The target was a bacterial Rrf2 family transcriptional regulator.

Target sequence: MFRLSKAAEYSIRGLLQLTIMEGKGPQDIDAISKAQDVPKAYLSKLFQQLAKKGFIKSARGPVGGFVLSKSPLDITVLEVVEAMEGPVFMNVCLIREGYCNRDTTCPVHDVWGEAQKGFLDVLKSCNFSELAKSGKRKAAKEVVVE

Starting minibinder: DRAEELKELIFKLGMEILDFADENGLETKKTEEIINKYGEAAEKMDSELELIALYKEVEAYFEKVKREAQ

The predicted pose of the binder on its target:
């Protein structure tokens, strides 16, 4: 069953924190690690990858830290997932046409195709600006959620 | 640089352990703490021999996690 990797999960949390703190100065790895409960050593490595892929950049100056390299309105959840995991497939029969001999006659193949499209469309429609706003609203409402 | 390559391998193995634990329904908070300590240790090392030894420790930990999943 498809599951988001920890690399993708931690990367989303890191970018979310930078979105939340936009306009409040660069954020260092320790601050992001504490705020989002991400292992510090691993967040550091993931941020090197995210910088290479154009999502974040190091701040200039002796203190350092990180900022987003583009507007959080222009970063979708799908882009981050694909950057960290590569293309997403709900089932192996969707990797390419003809991967499974039964693709043309299997009714379940069509179901997987529709499910994948729906999944990708949701992630594509979700940008980090809206994600940060949603998170703020949830935190205000759900005091007992663990 | 050979040391940096080994640090990258240790990072990748730690993420693999976390994904395995999560996929198998194991509690991941303890695993996160352990792999973070390995990651912090790796970043302090410059010796290829120390990093190889650390990698083997992380592999041994993975075998322990696999047994816990059974």
């Amino acid at each position: 069953m498809f599951r988001l990797s920890k690399a993708a999960e931690y990367s989303i949390r890191g970018l979310l924190q930078l979105t939340i703190m936009e306009g409040k100065g660069p954020q260092d790895i320790d601050a992001i690690s504490k705020a989002q409960d991400v292992p510090k050593a691993y967040l550091s490595k993931l941020f090197q990858q995210l910088a290479k892929k154009g999502f974040i950049k190091s701040a200039r100056g002796p203190v350092g830290g990180f900022v987003l390299s583009k507007s959080p309105l222009d970063i979708t959840v799908l882009e981050v997932v694909e950057a960290m995991e590569g293309p997403v497939f709900m089932n192996v029969c969707l990797i390419r046409e003809g991967y499974c001999n039964r693709d043309t006659t299997c009714p379940v193949h069509d179901v997987w195709g529709e499910a994948q499209k729906g999944f990708l469309d949701v992630l594509k429609s979700c940008n980090f600006s809206e994600l940060a706003k949603s998170g703020k609203r949830k935190a205000a409402k759900e005091v007992v959620v663990e | 640089d050979r040391a940096e390559e080994l640090k990258e391998l240790i990072f990748k193995l730690g993420m693999e352990i976390l994904d395995f634990a999560d996929e198998n329904g194991l509690e991941t908070k303890k695993t996160e703490e352990i792999i973070n300590k390995y990651g912090e240790a790796a970043e302090k090392m410059d010796s290829e021999l120390e990093l190889i030894a650390l990698y083997k420790e992380v592999e041994a930990y993975f075998e322990k996690v696999k047994r816990e999943a059974q």

Binding effects were predicted from computer-generated interfaces, so neither structures nor outcomes were measured.

The first mutant carried G39V, at a glycine in binder helix 2 that grazed target A41 and Y42. Its predicted interaction lost strength against the template, the best design so far. Valine packed on both residues, but binder N36 lost its hydrogen bond to the target K40 backbone, which may have outweighed the added packing.

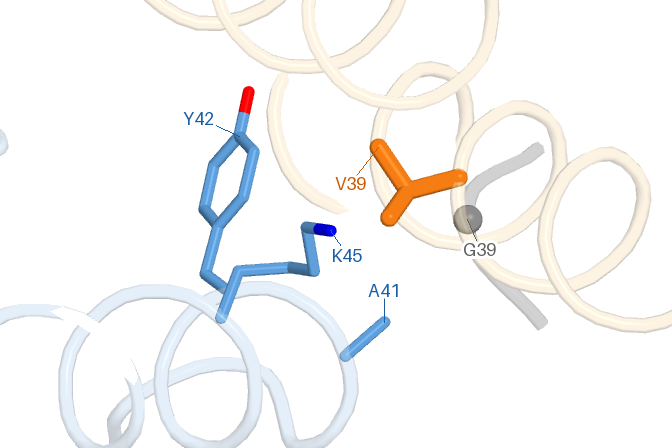
G39V near target A41, Y42 and K45, with the old side chain gray, the new one orange and target residues blue. Only one of the repeated predictions is pictured each time, with dashes for its possible hydrogen bonds; the text counts only contacts that most of the models share.

The next mutant combined F11I and E43Q. F11, in helix 1, had packed on target Y42, K45 and L46, and E43, in helix 2, had formed a salt bridge with K45. Predicted binding was weaker than the template's. No reliable pose emerged; losing the broad aromatic ring was a plausible cause, though neither edit was isolated.

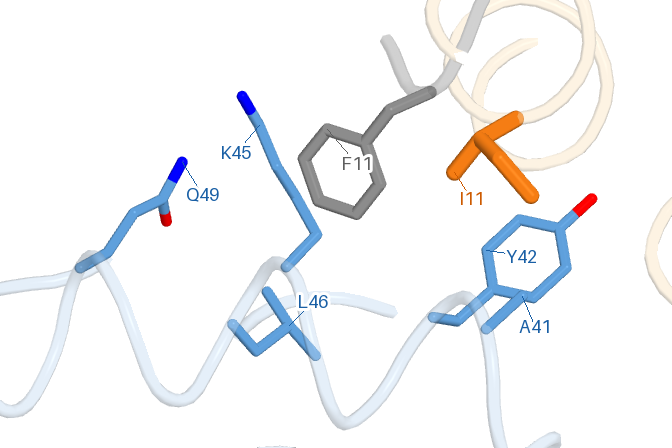
F11I near target Y42, K45 and L46.

M15L replaced a helix 1 methionine that lay against target K6, A7, Y10 and Y42. The prediction was a gain in affinity, and this mutant became the template. Leucine kept only A7 and Y42, suggesting that a compact, less flexible side chain suited the spot better than a longer reach.

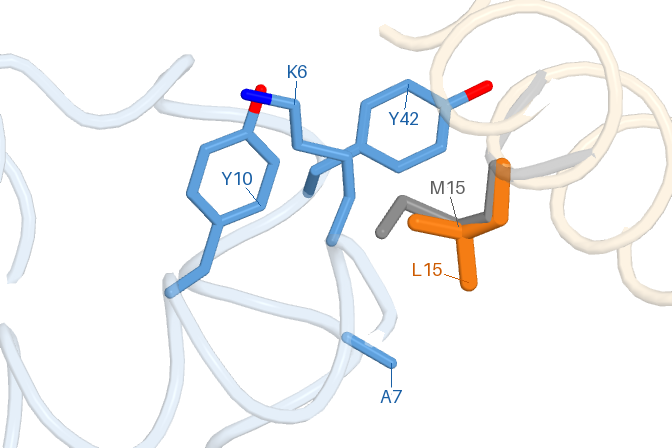
M15L near target K6, A7, Y10 and Y42.

L9M and I35L were made together. L9 had no stable target contact, while I35, in helix 2, packed on target Y42. The modelled interaction gained strength, and both edits were carried forward. M9 stayed clear of the target and L35 still met Y42. Leucine may have fitted the ring better, but the edits could not be credited separately.

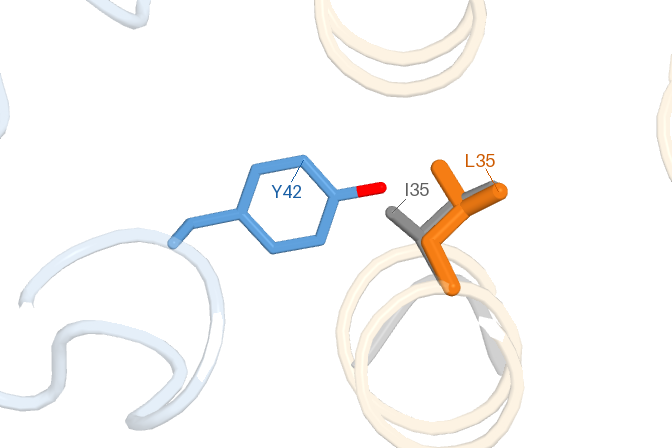
I35L near target Y42.

A3V, away from the interface, was paired with G39V, where glycine now only brushed target A41. Computed binding was on par with the template, which was kept. V39 packed on target A41 and Y42, and binder L18 also reached Y42, apparently without net benefit.

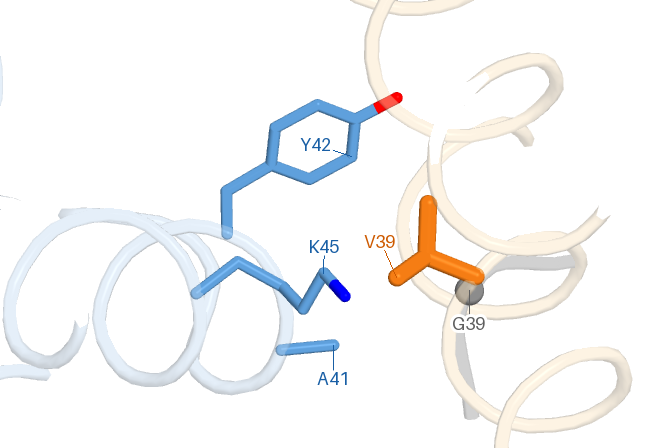
G39V near target A41, Y42 and K45.

In the L18V and E40F mutant, the original helix 1 leucine had rested on target K6 and Y10, and the glutamate had grazed target K40 and A41. A large loss in affinity was predicted. No dependable pose was found. Valine may have been too short, or phenylalanine too bulky for the edge of the site.

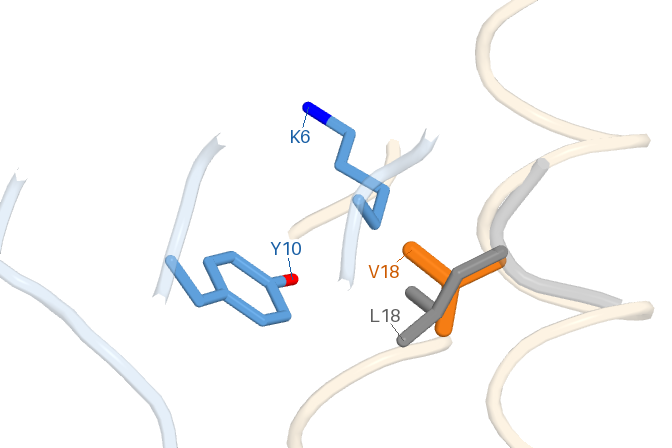
L18V near target K6 and Y10.

L35I restored the original residue against target Y42, alongside E57K at a helix 3 position with no stable contact. The predicted interaction lost strength. I35 still packed on Y42 and K57 made no lasting contact. This again pointed toward leucine at 35, although the charge reversal could have contributed.

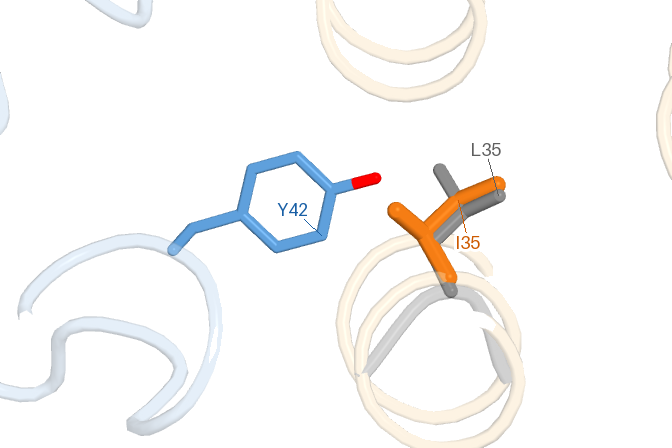
L35I near target Y42.

E8A and N36G came next. E8, in helix 1, had formed a salt bridge with target K45; N36, in helix 2, had packed on target P39 and hydrogen-bonded to the backbone of target K40 and A41. Modelled binding was far weaker than the template's. A8 lost contact, G36 only skimmed target P39 and Y42, and binder E32 left P39, although L15 reached target Y10. Losing the backbone hydrogen bonds probably mattered, and glycine may also have loosened the helix, but neither edit was isolated.

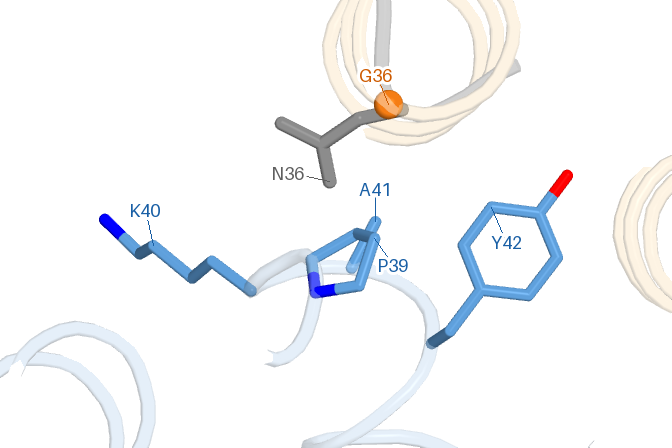
N36G near target P39, K40, A41 and Y42.

G39V, at the glycine beside target A41, was then combined with E43D, which shortened a salt-bridge partner of target K45. No real difference in affinity was predicted, and the template stayed. V39 packed on target A41, Y42 and K45, and D43 kept its bridge while binder E8 lost its own. These changes may have cancelled, or each may have counted for little.

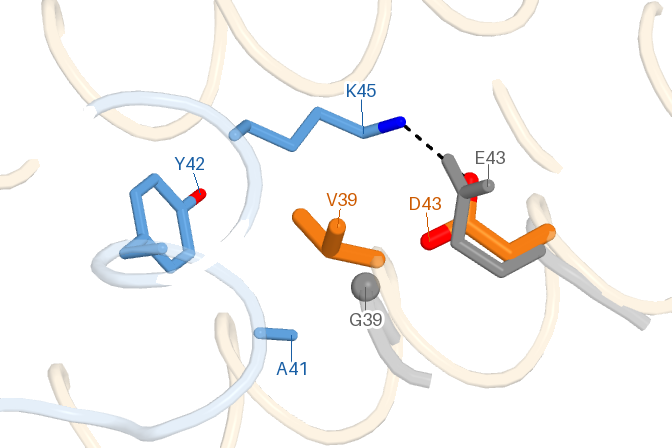
G39V and E43D near target A41, Y42 and K45.

D19L and N36V both replaced polar residues. D19, in helix 1, had touched target S5 and hydrogen-bonded to the K6 backbone, much as N36 did at target K40 and A41. The computed interaction lost a great deal of strength. No trustworthy pose remained. Neither new side chain can form hydrogen bonds, so the pair probably removed anchors from both helices.

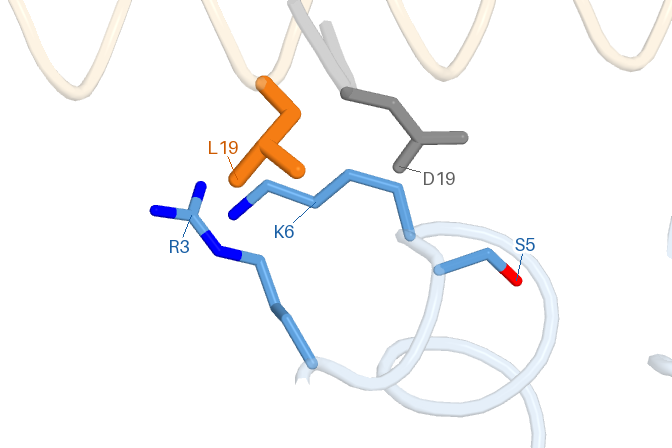
D19L near target R3, S5 and K6.

K30P and A42S altered helix 2 residues that had no persistent target contact. Predicted binding matched the template's, and neither edit was kept. The new residues also stayed off the target, which probably explained the tolerance, despite proline's tendency to disrupt helices.

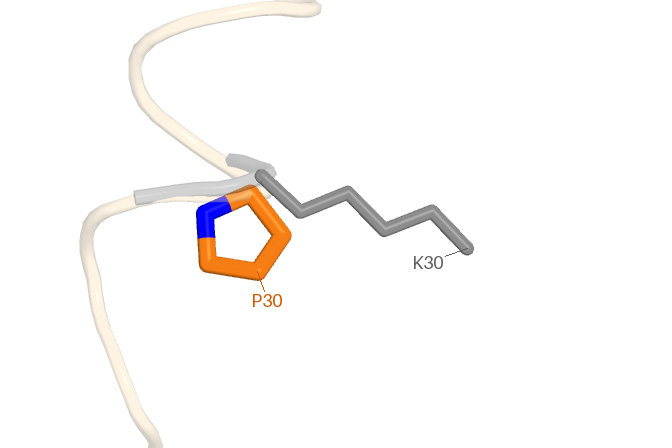
K30P, with no target residue close enough to be drawn.

D22Y replaced a helix 1 aspartate that formed a salt bridge with target R3 and packed on K6. A loss in affinity was predicted. Y22 still lay against K6 and hydrogen-bonded to R3 through its own backbone, but this apparently did not replace the charge pairing in such a basic patch.

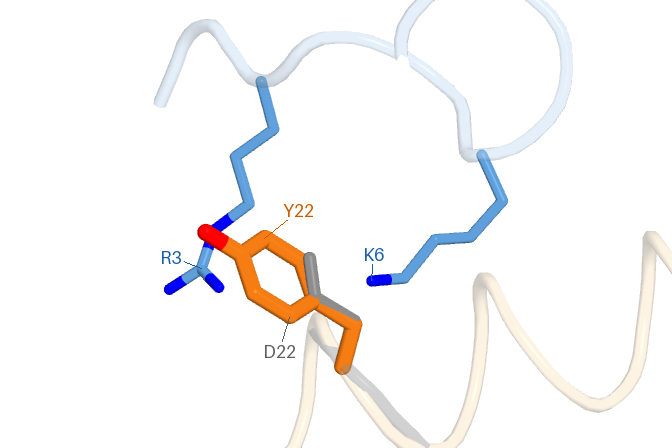
D22Y near target R3 and K6.

E40A and E43L removed glutamates that had, respectively, brushed target K40 and A41 and paired with target K45. The modelled interaction lost strength. A40 grazed target A41, L43 packed on it, and binder F11 gained A41 while losing target L46. The shift of F11, or the reduced negative charge beside the target lysines, may have been responsible.

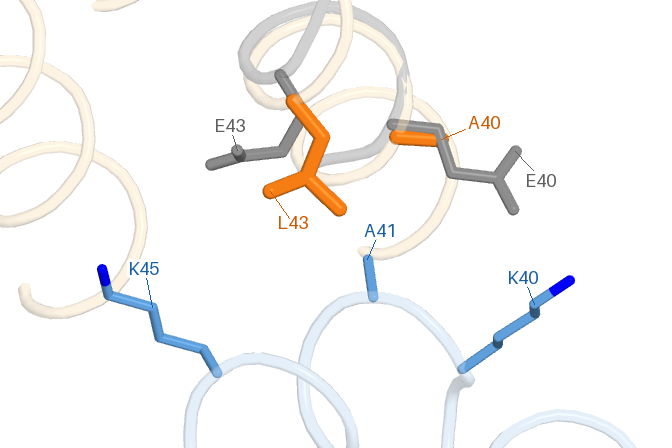
E43L and E40A near target K40, A41 and K45.

E8D and L35A shortened the residues that paired with target K45 and packed on target Y42, respectively. Computed binding was weaker than the template's. D8 retained the salt bridge, and A35 still touched Y42, adding a hydrogen bond through its own backbone. Alanine probably covered the ring less well, though its effect was not separated from that of E8D.

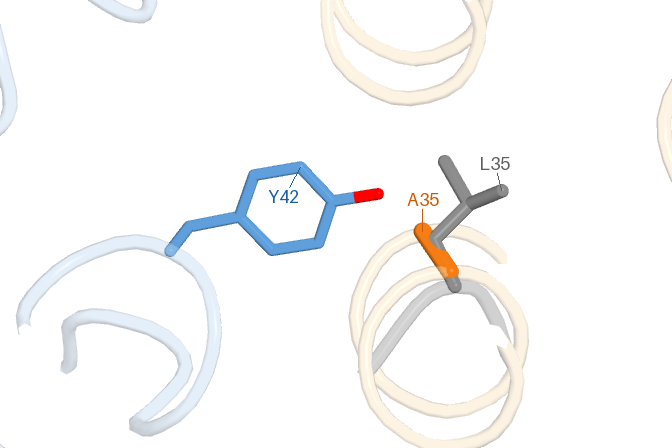
L35A near target Y42.

E23Q neutralized a helix 1 glutamate that only skimmed target R3. Affinity was predicted to be essentially unchanged, and the edit was not retained. Glutamine made the same marginal contact, suggesting that this charge contributed little.

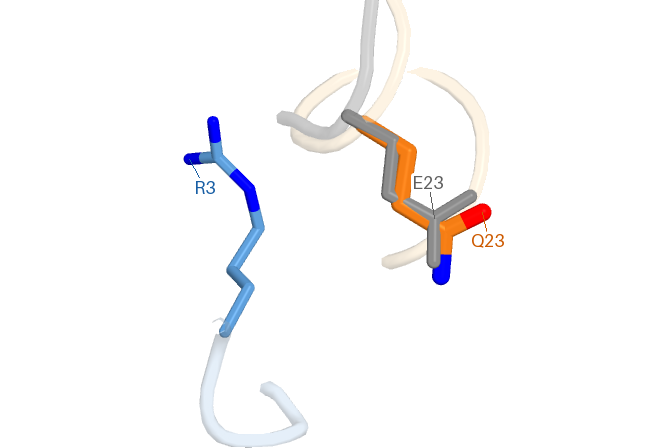
E23Q near target R3.

E43D was also tested alone, shortening the glutamate that paired with target K45. The predicted interaction kept the strength of the template, which stayed in place. D43 only grazed K45, and binder E8 lost its salt bridge too. The bridges to this lysine therefore seemed dispensable, at least while acidic residues remained nearby.

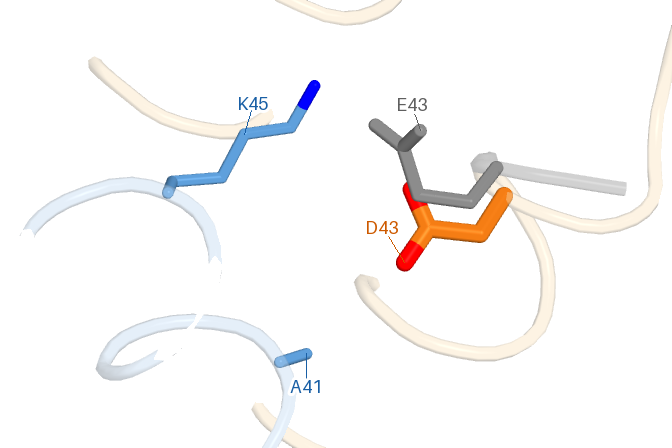
E43D near target A41 and K45.

E33K reversed a helix 2 charge that had no stable target partner. Modelled binding was level with the template's, and the edit was dropped. K33 likewise found no partner, consistent with a position outside the interface.

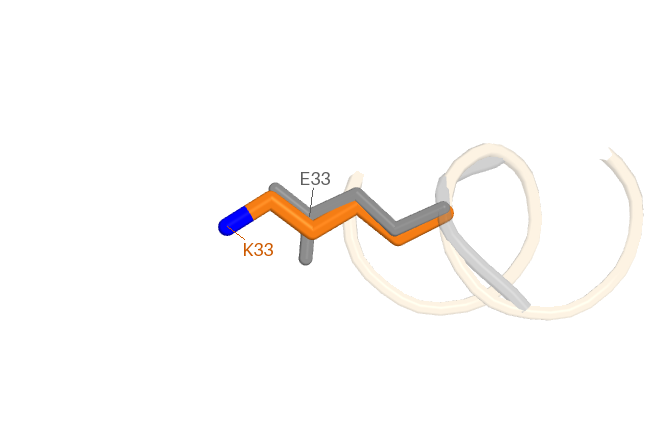
E33K, with no target residue close enough to be drawn.

The best design carried L9M, M15L and I35L. It had a confidently modelled interface and was predicted to bind far better than the starting design.

Final sequence: DRAEELKEMIFKLGLEILDFADENGLETKKTEEILNKYGEAAEKMDSELELIALYKEVEAYFEKVKREAQ

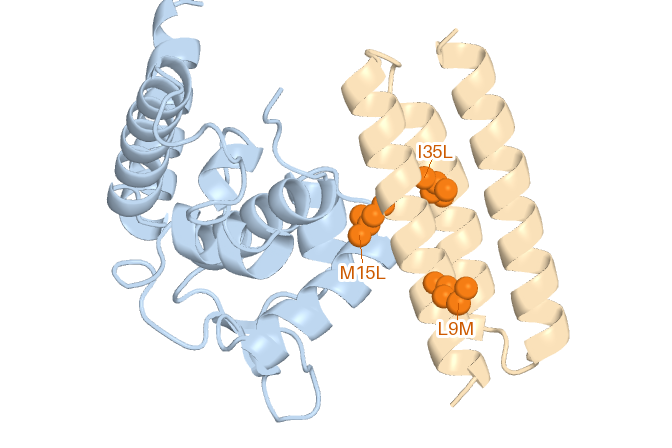
The final complex, with the target pale blue, the binder pale orange and side chains that differ from the start shown as orange spheres.

Overall, the predictions favored a hydrophobic core on binder helices 1 and 2, centered on target Y42 and flanked by polar anchors. Leucine was preferred to methionine at binder position 15, against target A7 and Y42. Evidence from paired edits also supported leucine at 35 against Y42, phenylalanine at 11 against Y42, K45 and L46, and leucine at 18 against K6 and Y10.

Around this core, the predictions favored an acidic residue at binder position 22 for target R3, and hydrogen-bonding side chains at 19 and 36 for the target backbone at K6, K40 and A41, although D19 and N36 were changed only in pairs. Binder K29 paired with target D37, and binder E32 hydrogen-bonded to target Y10, but neither was tested. Acidic residues at 8 and 43 suited target K45, though the exact salt bridges appeared less important. The changes to avoid were shrinking the core side chains, stripping the polar anchors and removing negative charge at 22 or at 40 and 43 together. Filling position 39 with valine brought extra contact but no predicted gain.